Nanobody mutants against a Rap1a/Tai family immunity protein

The target is a Rap1a/Tai family immunity protein from Erythrobacteraceae, possibly a single domain of it: MAVAQSTHTEPSFATAGDVLRTCRAESGSVNALICNGYIRGILRRDDLARWMNPTSAYVCEMPEGVTIGQILAVAVKYIDERPENWHFEGTSVALHGIKYAFCTAPSPQVELGD

The starting nanobody, numbered sequentially along its chain: QVQLQESGGGLVQAGGSLRLSCAASGQTSSIYLMGWFRQAPGKEREFVALIVWSDGSTYYADSVQGRFTISRDNAETTVYLQMNSLKPEDTAVYYCAARSRYSRDSFTRKDYWGQGTQVTVSS

Predicted structure:
């Protein structure tokens, strides 16, 4: 019996490595659509927590002008750069990457000679 | 742009009931959360109840769980707060709130607030 090899990565968000593999999908693919929904979902849950009690949220309010696509790119980059974290729970690492990028730094300003 | 109009506040004896209403108008199709907050004199505004618009899931503050019920009317984009077994500690200005969905072009969210309605519970 011949086993056909799939050309699609099975979507998964169980580990950070799974998030990385799923969210590297080609634009317009099923996995890309699923990954956009994943990011919306984890941020929506964080928003609900913040509404109920601000100290219960893990990430901050996102800055003005930030897009879902940008947030996804930030999460993927954070995970991709840190293979030592690929075995950890995926949503936790993704949210930490988003927090690291947007919630701990002052508003960026471009100034020469400072 | 969303406008929220509360109604139904008033004076009630302890143990009594009130029903608050909040009607949303304007660009309501982007709303994904609606809920109620309250603020007693000298205290910070606190969460009371919320409803997730897509699936009707409800969440309550511990202090009102089992006594208050949030509900909705999808056709009118209206939420209600049924407040039973009221206590003097429930005395506050009650605010309706709504939050819009994320945009694919921007992660900008917009919170909308009503002007508040006074609820006073006498002992």
């Amino acid at each position: 019996m011949a086993v056909a090899q799939s050309t699609h990565t099975e979507p998964s968000f169980a580990t950070a490595g799974d998030v990385l593999r799923t969210c590297r999908a080609e634009s317009g693919s099923v996995n890309a659509l699923i990954c956009n929904g994943y990011i919306r979902g984890i941020l929506r849950r964080d928003d609900l927590a913040r509404w109920m009690n601000p100290t219960s949220a893990y990430v901050c309010e996102m800055p003005e002008g930030v897009t879902i696509g940008q947030i996804l790119a930030v999460a993927v980059k954070y995970i991709d750069e840190r293979p030592e974290n690929w075995h950890f729970e995926g949503t936790s690492v993704a949210l930490h990457g988003i927090k690291y990028a947007f919630c701990t730094a002052p508003s960026p300003q471009v100034e020469l000679g400072d | 742009q969303v406008q929220l109009q509360e109604s139904g506040g008033g004076l009630v004896q302890a143990g009594g009931s009130l029903r608050l209403s909040c009607a949303a108008s304007g660009q309501t199709s982007s709303i994904y959360l609606m809920g109620w907050f309250r603020q007693a004199p000298g205290k910070e505004r606190e969460f009371v109840a919320l409803i997730v618009w897509s699936d009707g899931s409800t969440y309550y503050a511990d202090s009102v769980q089992g006594r208050f019920t949030i509900s909705r009317d999808n056709a009118e984009t209206t939420v209600y707060l049924q407040m039973n077994s009221l206590k003097p500690e429930d005395t506050a200005v009650y605010y309706c709130a709504a939050r819009s969905r994320y945009s694919r072009d921007s992660f900008t969210r917009k919170d909308y607030w009503g002007q508040g309605t006074q609820v006073t519970v006498s002992s």

All structures and effects described here are computed, and none rests on a binding measurement.

F107D, in the binder's CDR3, leaves predicted binding unchanged from the starting design, the first reference. Phe107 lies against target Leu43, Met62, Val66, Ile68 and Ile71, whereas Asp keeps no stable contact. Binder Tyr102 picks up target Met62, but the contacts do not really explain why losing so much hydrophobic packing is tolerated.

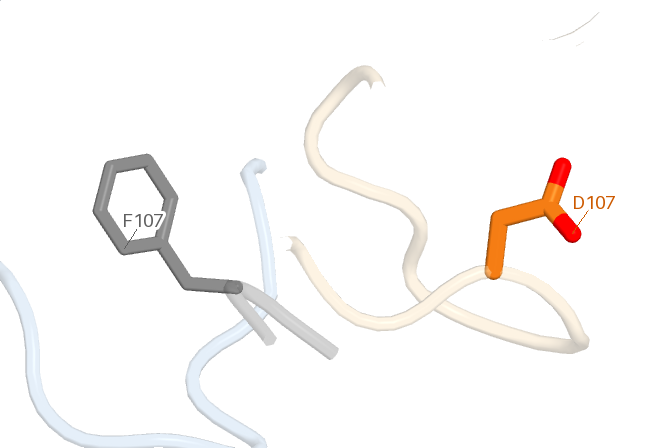
F107D with the old binder overlaid on the new pose, old side chain gray and new orange; target residues, blue in these close-ups, are too distant to be drawn. The close-ups each come from a single predicted structure, whose polar contacts are dashed; a bond that most other predictions lack is treated as absent in the text.

With R101S in CDR3, predicted affinity rises, and this mutant becomes the reference. Arg101 has no lasting contact, and Ser only grazes target Arg44. Removing a positive charge near that arginine may help, even though binder Leu33 and Leu50 lose some packing.

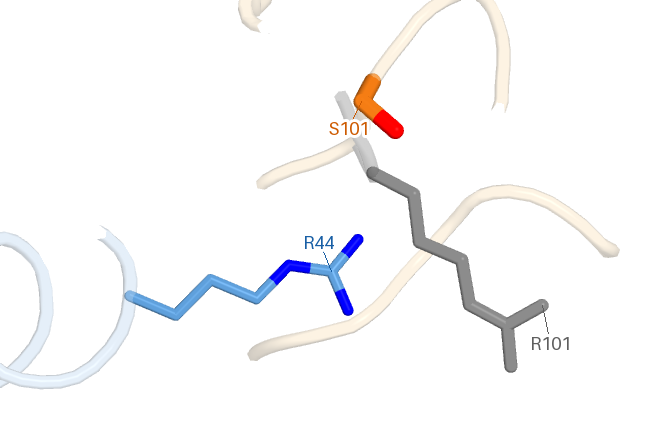
R101S with target Arg44.

R109H, also in CDR3, leaves predicted binding unchanged. Arg109 forms a salt bridge with target Glu61 but sits near the like-charged Arg50, while His just brushes Asp47 and Glu61. The lost attraction and the relieved repulsion may cancel, and the reference stays.

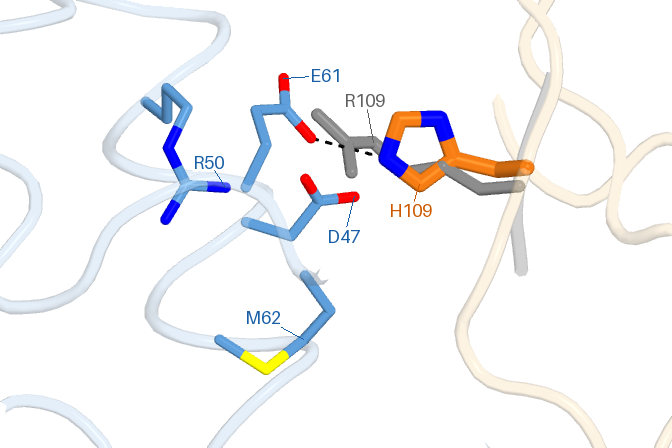
R109H with target Asp47, Arg50, Glu61 and Met62.

R99Y makes the nanobody far less likely to bind, by the model. In the reference, CDR3's Arg99 pairs with target Asp47 and rests against Trp51. The mutant cannot be placed reliably, so its contacts are unknown, but losing the charge that complements Asp47 is a plausible cause.

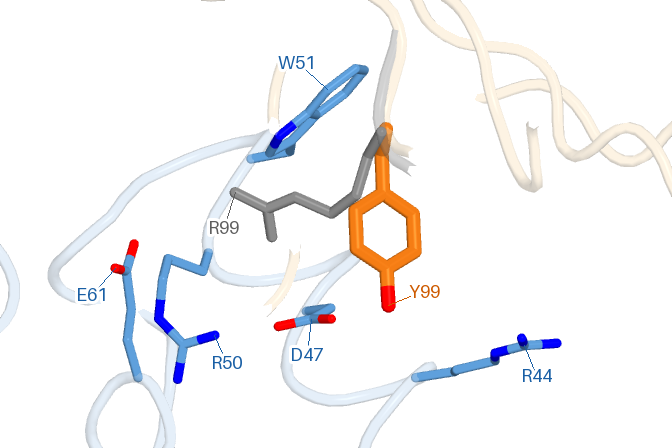
R99Y overlaid on the reference pose, with target Arg44, Asp47, Arg50, Trp51 and Glu61.

Predicted affinity holds steady with F107M. Met reproduces Phe's packing on target Leu43, Met62, Ile68 and Ile71 and retains the backbone hydrogen bond to Val66. A flexible hydrophobic chain fits this patch but offers no advantage, so Phe stays.

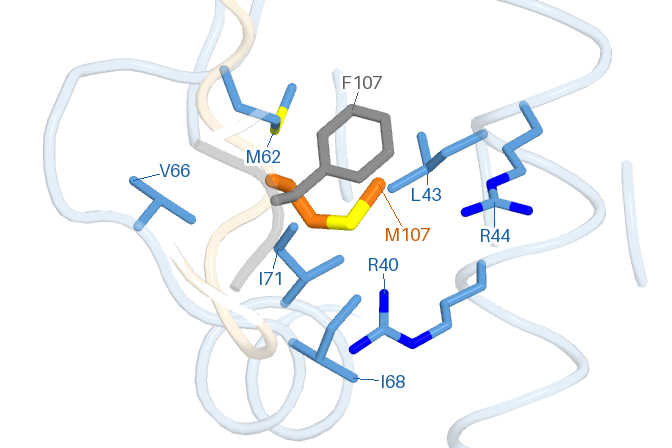
F107M with target Arg40, Leu43, Arg44, Met62, Val66, Ile68 and Ile71.

T108S, next along CDR3, leaves predicted binding unchanged and is not kept. Thr leans on target Glu64 and hydrogen-bonds to the Gly65 backbone. Ser gives up that packing and bonds to the backbones of both Pro63 and Gly65, apparently an even trade.

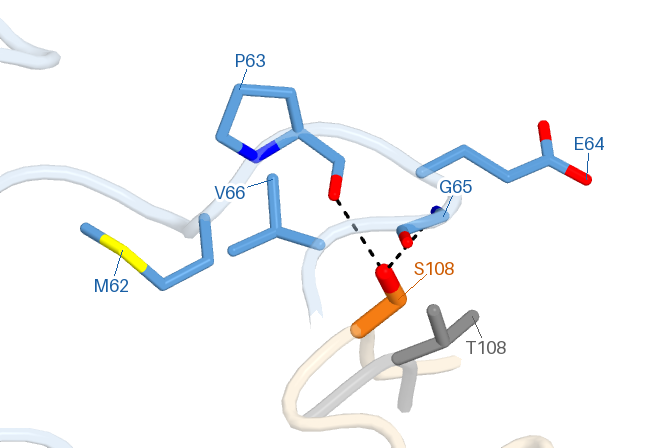
T108S with the target stretch from Met62 to Val66.

Predicted binding is reduced by A98F, at the base of CDR3. Both Ala and Phe make only marginal contact with target Trp51. Binder Leu33 and Val52 gain packing on target Leu48, while binder Tyr32 moves its hydrogen bond from target Asp47 to the Arg44 backbone. These shifts do not clearly explain the loss, though the ring may crowd the binder's own loops.

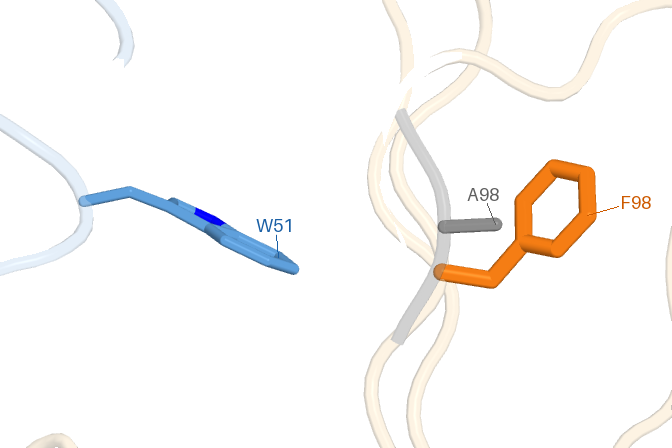
A98F with target Trp51.

D105V, in CDR3, leaves predicted affinity where it was. Asp105 makes a backbone-to-backbone hydrogen bond with target Ile68, whereas Val merely skims Thr67 and Ile68. Neither that bond nor the charge seems essential, and the reference stays.

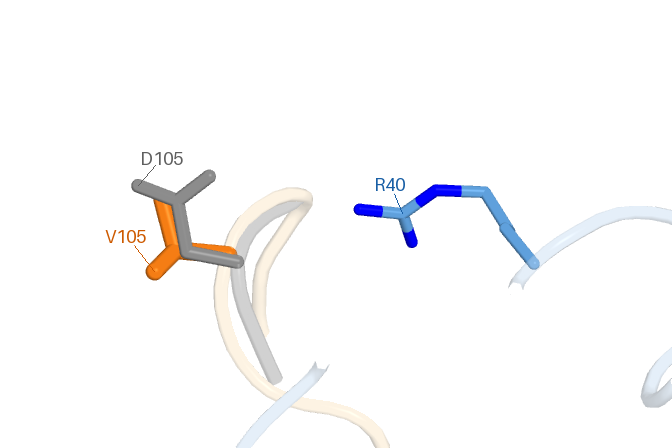
D105V with target Arg40.

With G35D in CDR1, predicted affinity falls sharply. Gly35 lies at the edge of contact with target Trp51, and the mutant yields no trustworthy pose. A charged side chain probably intrudes on the hydrophobic space that receives the indole ring.

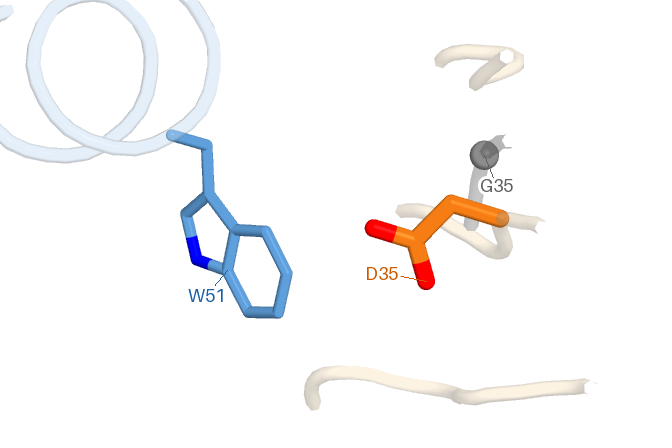
G35D with target Trp51.

Predicted binding is improved by L50T in CDR2, which joins R101S in the reference. Leu50 packs against target Leu48 and Trp51; the smaller Thr still touches Trp51 and adds a hydrogen bond to it. Binder Leu33 and Val52 take over the packing on Leu48, although binder Phe107 loses target Ile71. A hydroxyl suited to the indole, with neighbors covering the leucine, may account for the gain.

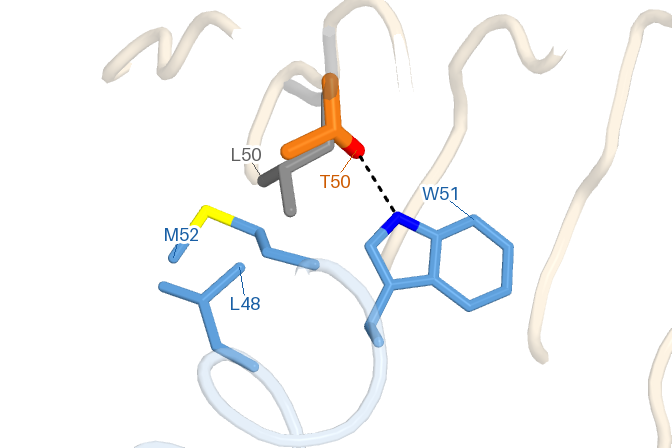
L50T with target Leu48, Trp51 and Met52.

Y32W, in CDR1, leaves predicted binding unchanged. Tyr rests on target Arg44 and hydrogen-bonds to Asp47, while Trp spreads over Arg44, Asp47 and Leu48 without that bond. Binder Ser101 gains a bond to Arg44, but binder Arg104 and Asp105 lose backbone bonds. The changes appear to balance, and Tyr stays.

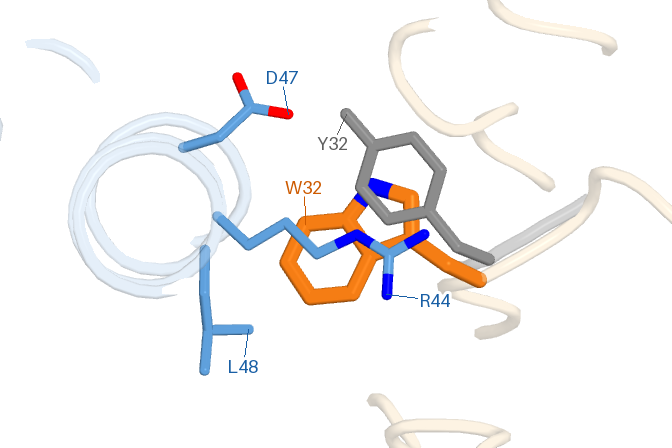
Y32W with target Arg44, Asp47 and Leu48.

D105E is neither more nor less likely to bind, by the model, and is set aside. Glu preserves Asp's backbone hydrogen bond with target Ile68, an interaction that does not depend on side-chain length.

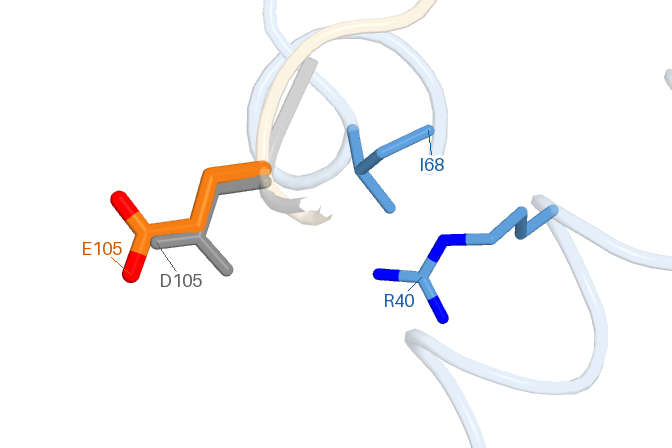
D105E with target Arg40 and Ile68.

Predicted affinity stays level with A98N, so Ala is retained. Asn, like Ala, scarcely reaches target Trp51, and binder Arg99 gains a salt bridge to target Glu61. Binder Tyr32 switches partners just as it does with A98F, which suggests that Phe's bulk, rather than that switch, is the problem there.

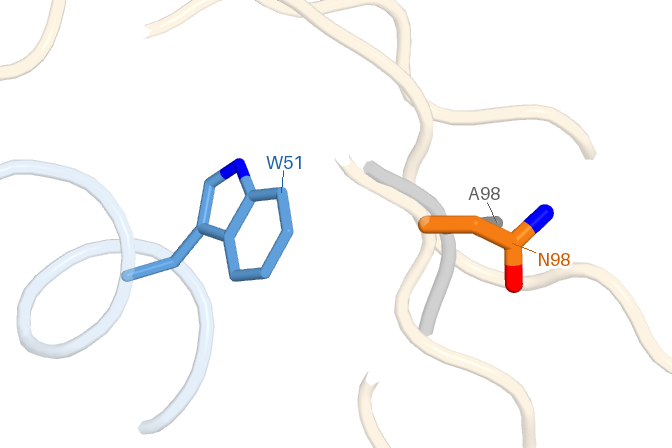
A98N with target Trp51.

R109Y makes the nanobody more likely to bind, by the model, and enters the reference. Here Arg109 bridges to target Asp47 and Glu61 but remains near Arg50. Tyr sheds that repulsion, packs against target Arg44 and Asp47, and hydrogen-bonds to Arg44. Binder Arg99 takes up Glu61, Ser101 bonds to Arg44, and Phe107 regains Ile71. Since His brought no predicted gain in an earlier reference, these new contacts probably matter more than removing the charge alone.

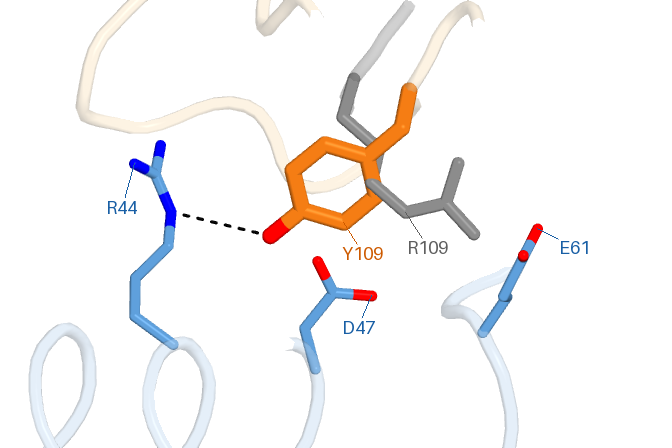
R109Y with target Arg44, Asp47 and Glu61.

Predicted affinity falls with Y109D. The ring's packing and its hydrogen bond to target Arg44 disappear, and Asp puts a negative charge beside target Asp47. Lost contact and repulsion probably both contribute, and Tyr stays.

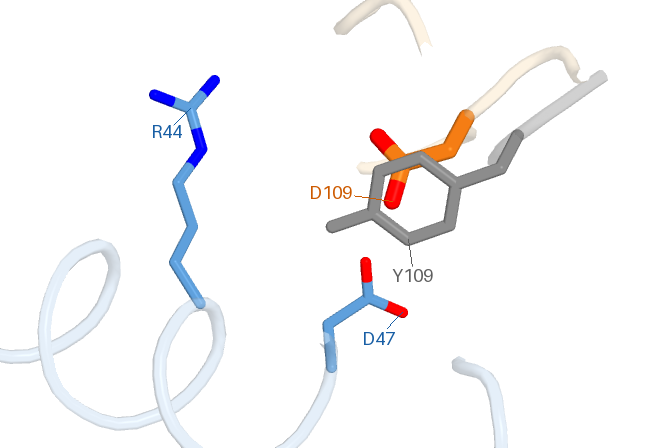
Y109D with target Arg44 and Asp47.

With D111P, late in CDR3, predicted binding is reduced. Asp111 has only a glancing contact with target Trp51, and Pro has no persistent one. Binder Ser101 loses its hydrogen bond to target Arg44 and binder Tyr109 its packing there, suggesting that proline's constrained backbone disturbs the loop.

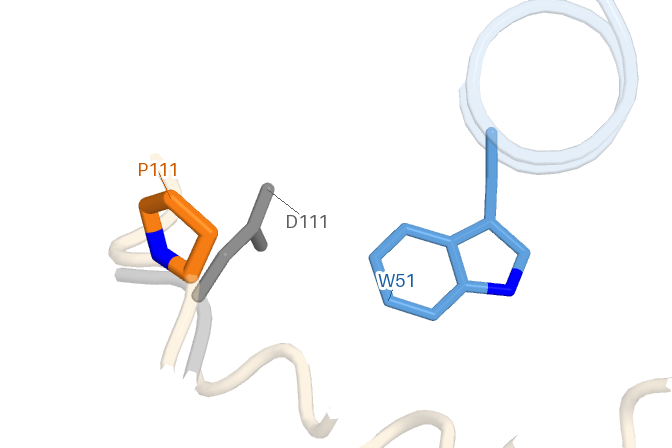
D111P with target Trp51.

Predicted binding is greatly reduced by R99I. Ile still packs against target Asp47 and Trp51 but cannot form Arg's salt bridges to Asp47 and Glu61. The nanobody shifts, gaining some contacts but losing those of its Thr50 hydroxyl with target Trp51, Val52 with Leu48, and Phe107 with Leu43. Together with R99Y, this suggests that packing cannot replace the positive charge.

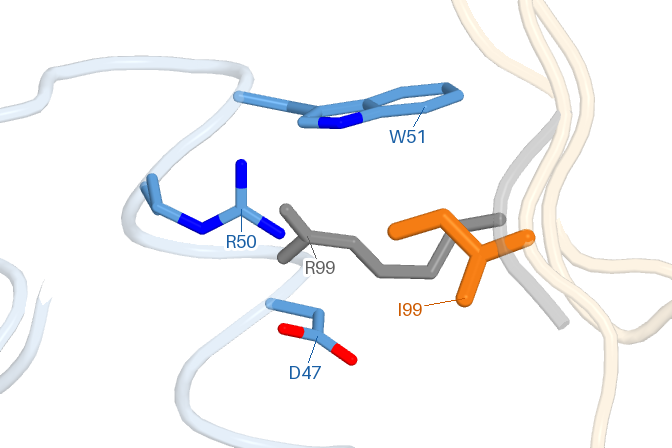
R99I with the old binder overlaid on the new pose, showing target Asp47, Arg50 and Trp51.

L33Y, in CDR1, is less likely to bind, by the model. Tyr keeps Leu's packing on target Leu48 and Trp51 and adds hydrogen bonds to Asp47 and the backbones of Arg44 and Leu48. However, binder Tyr32 and Arg99 lose contacts with Asp47, and Ser101 loses its bond to Arg44. The larger residue seems to win its bonds at its neighbors' expense, so Leu stays.

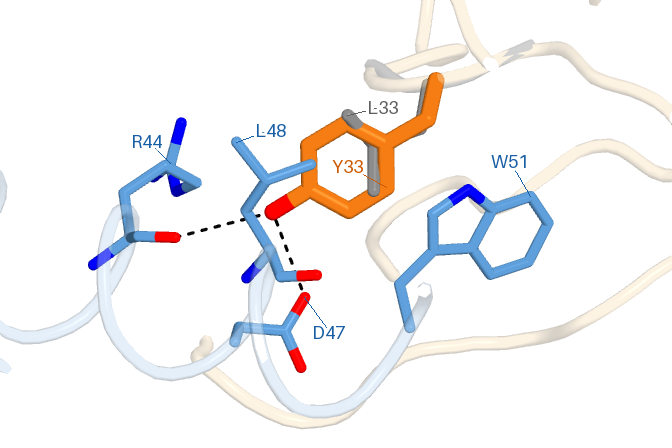
L33Y with target Arg44, Asp47, Leu48 and Trp51.

R104D, in CDR3, leaves predicted binding unchanged and is not adopted. Both residues make a backbone hydrogen bond with target Arg40. Asp removes the like-charge pairing but also the packing on Arg40, and binder Tyr109 loses its packing on target Arg44, which may offset any benefit.

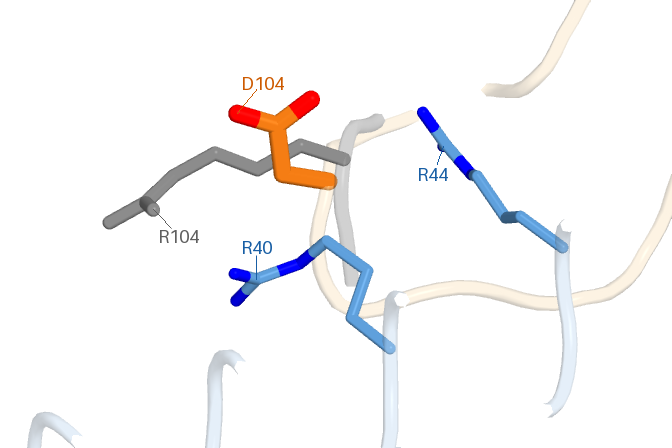
R104D with target Arg40 and Arg44.

The best design overall is R101S+L50T+R109Y. Its predicted binding is greatly improved over the start, although the modelled interface is only moderately confident.

Its sequence: QVQLQESGGGLVQAGGSLRLSCAASGQTSSIYLMGWFRQAPGKEREFVATIVWSDGSTYYADSVQGRFTISRDNAETTVYLQMNSLKPEDTAVYYCAARSSYSRDSFTYKDYWGQGTQVTVSS

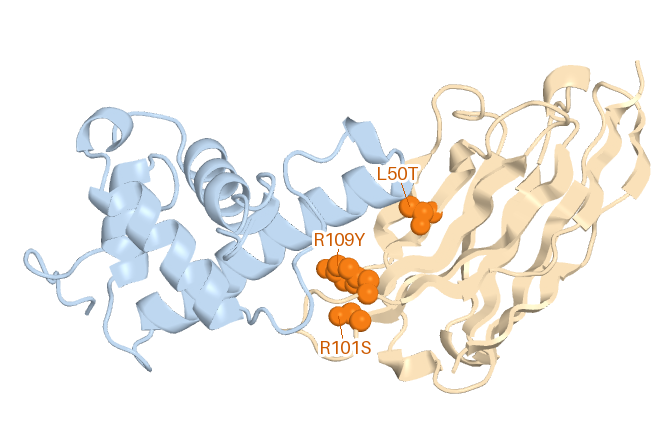
The final complex, with the target pale blue, the binder pale orange and the side chains that differ from the start as orange spheres.

The predictions favor a binder that encloses the target's helical Leu48, Trp51 and Met52. Binder Leu33, Phe37, Phe47, Val52, Tyr59 and Ala97 supply that surface, with Gly35 leaving room and Thr50 offering Trp51 a hydrogen bond. Target Asp47 and Glu61 are best met by a positive side chain at binder position 99, where both replacements for Arg bring large predicted losses. Around target Arg44, the model prefers neutral hydrogen-bonding residues on the binder: a small Ser at 101 and an aromatic Tyr at 109, alongside Tyr32.

Binder positions 104, 105, 107 and 108 tolerate the substitutions tried, even though Phe107 covers a broad hydrophobic patch. The predictions argue against losing Arg99, placing Asp at 35 or 109, putting bulky aromatics at 33 or 98, and introducing Pro at 111.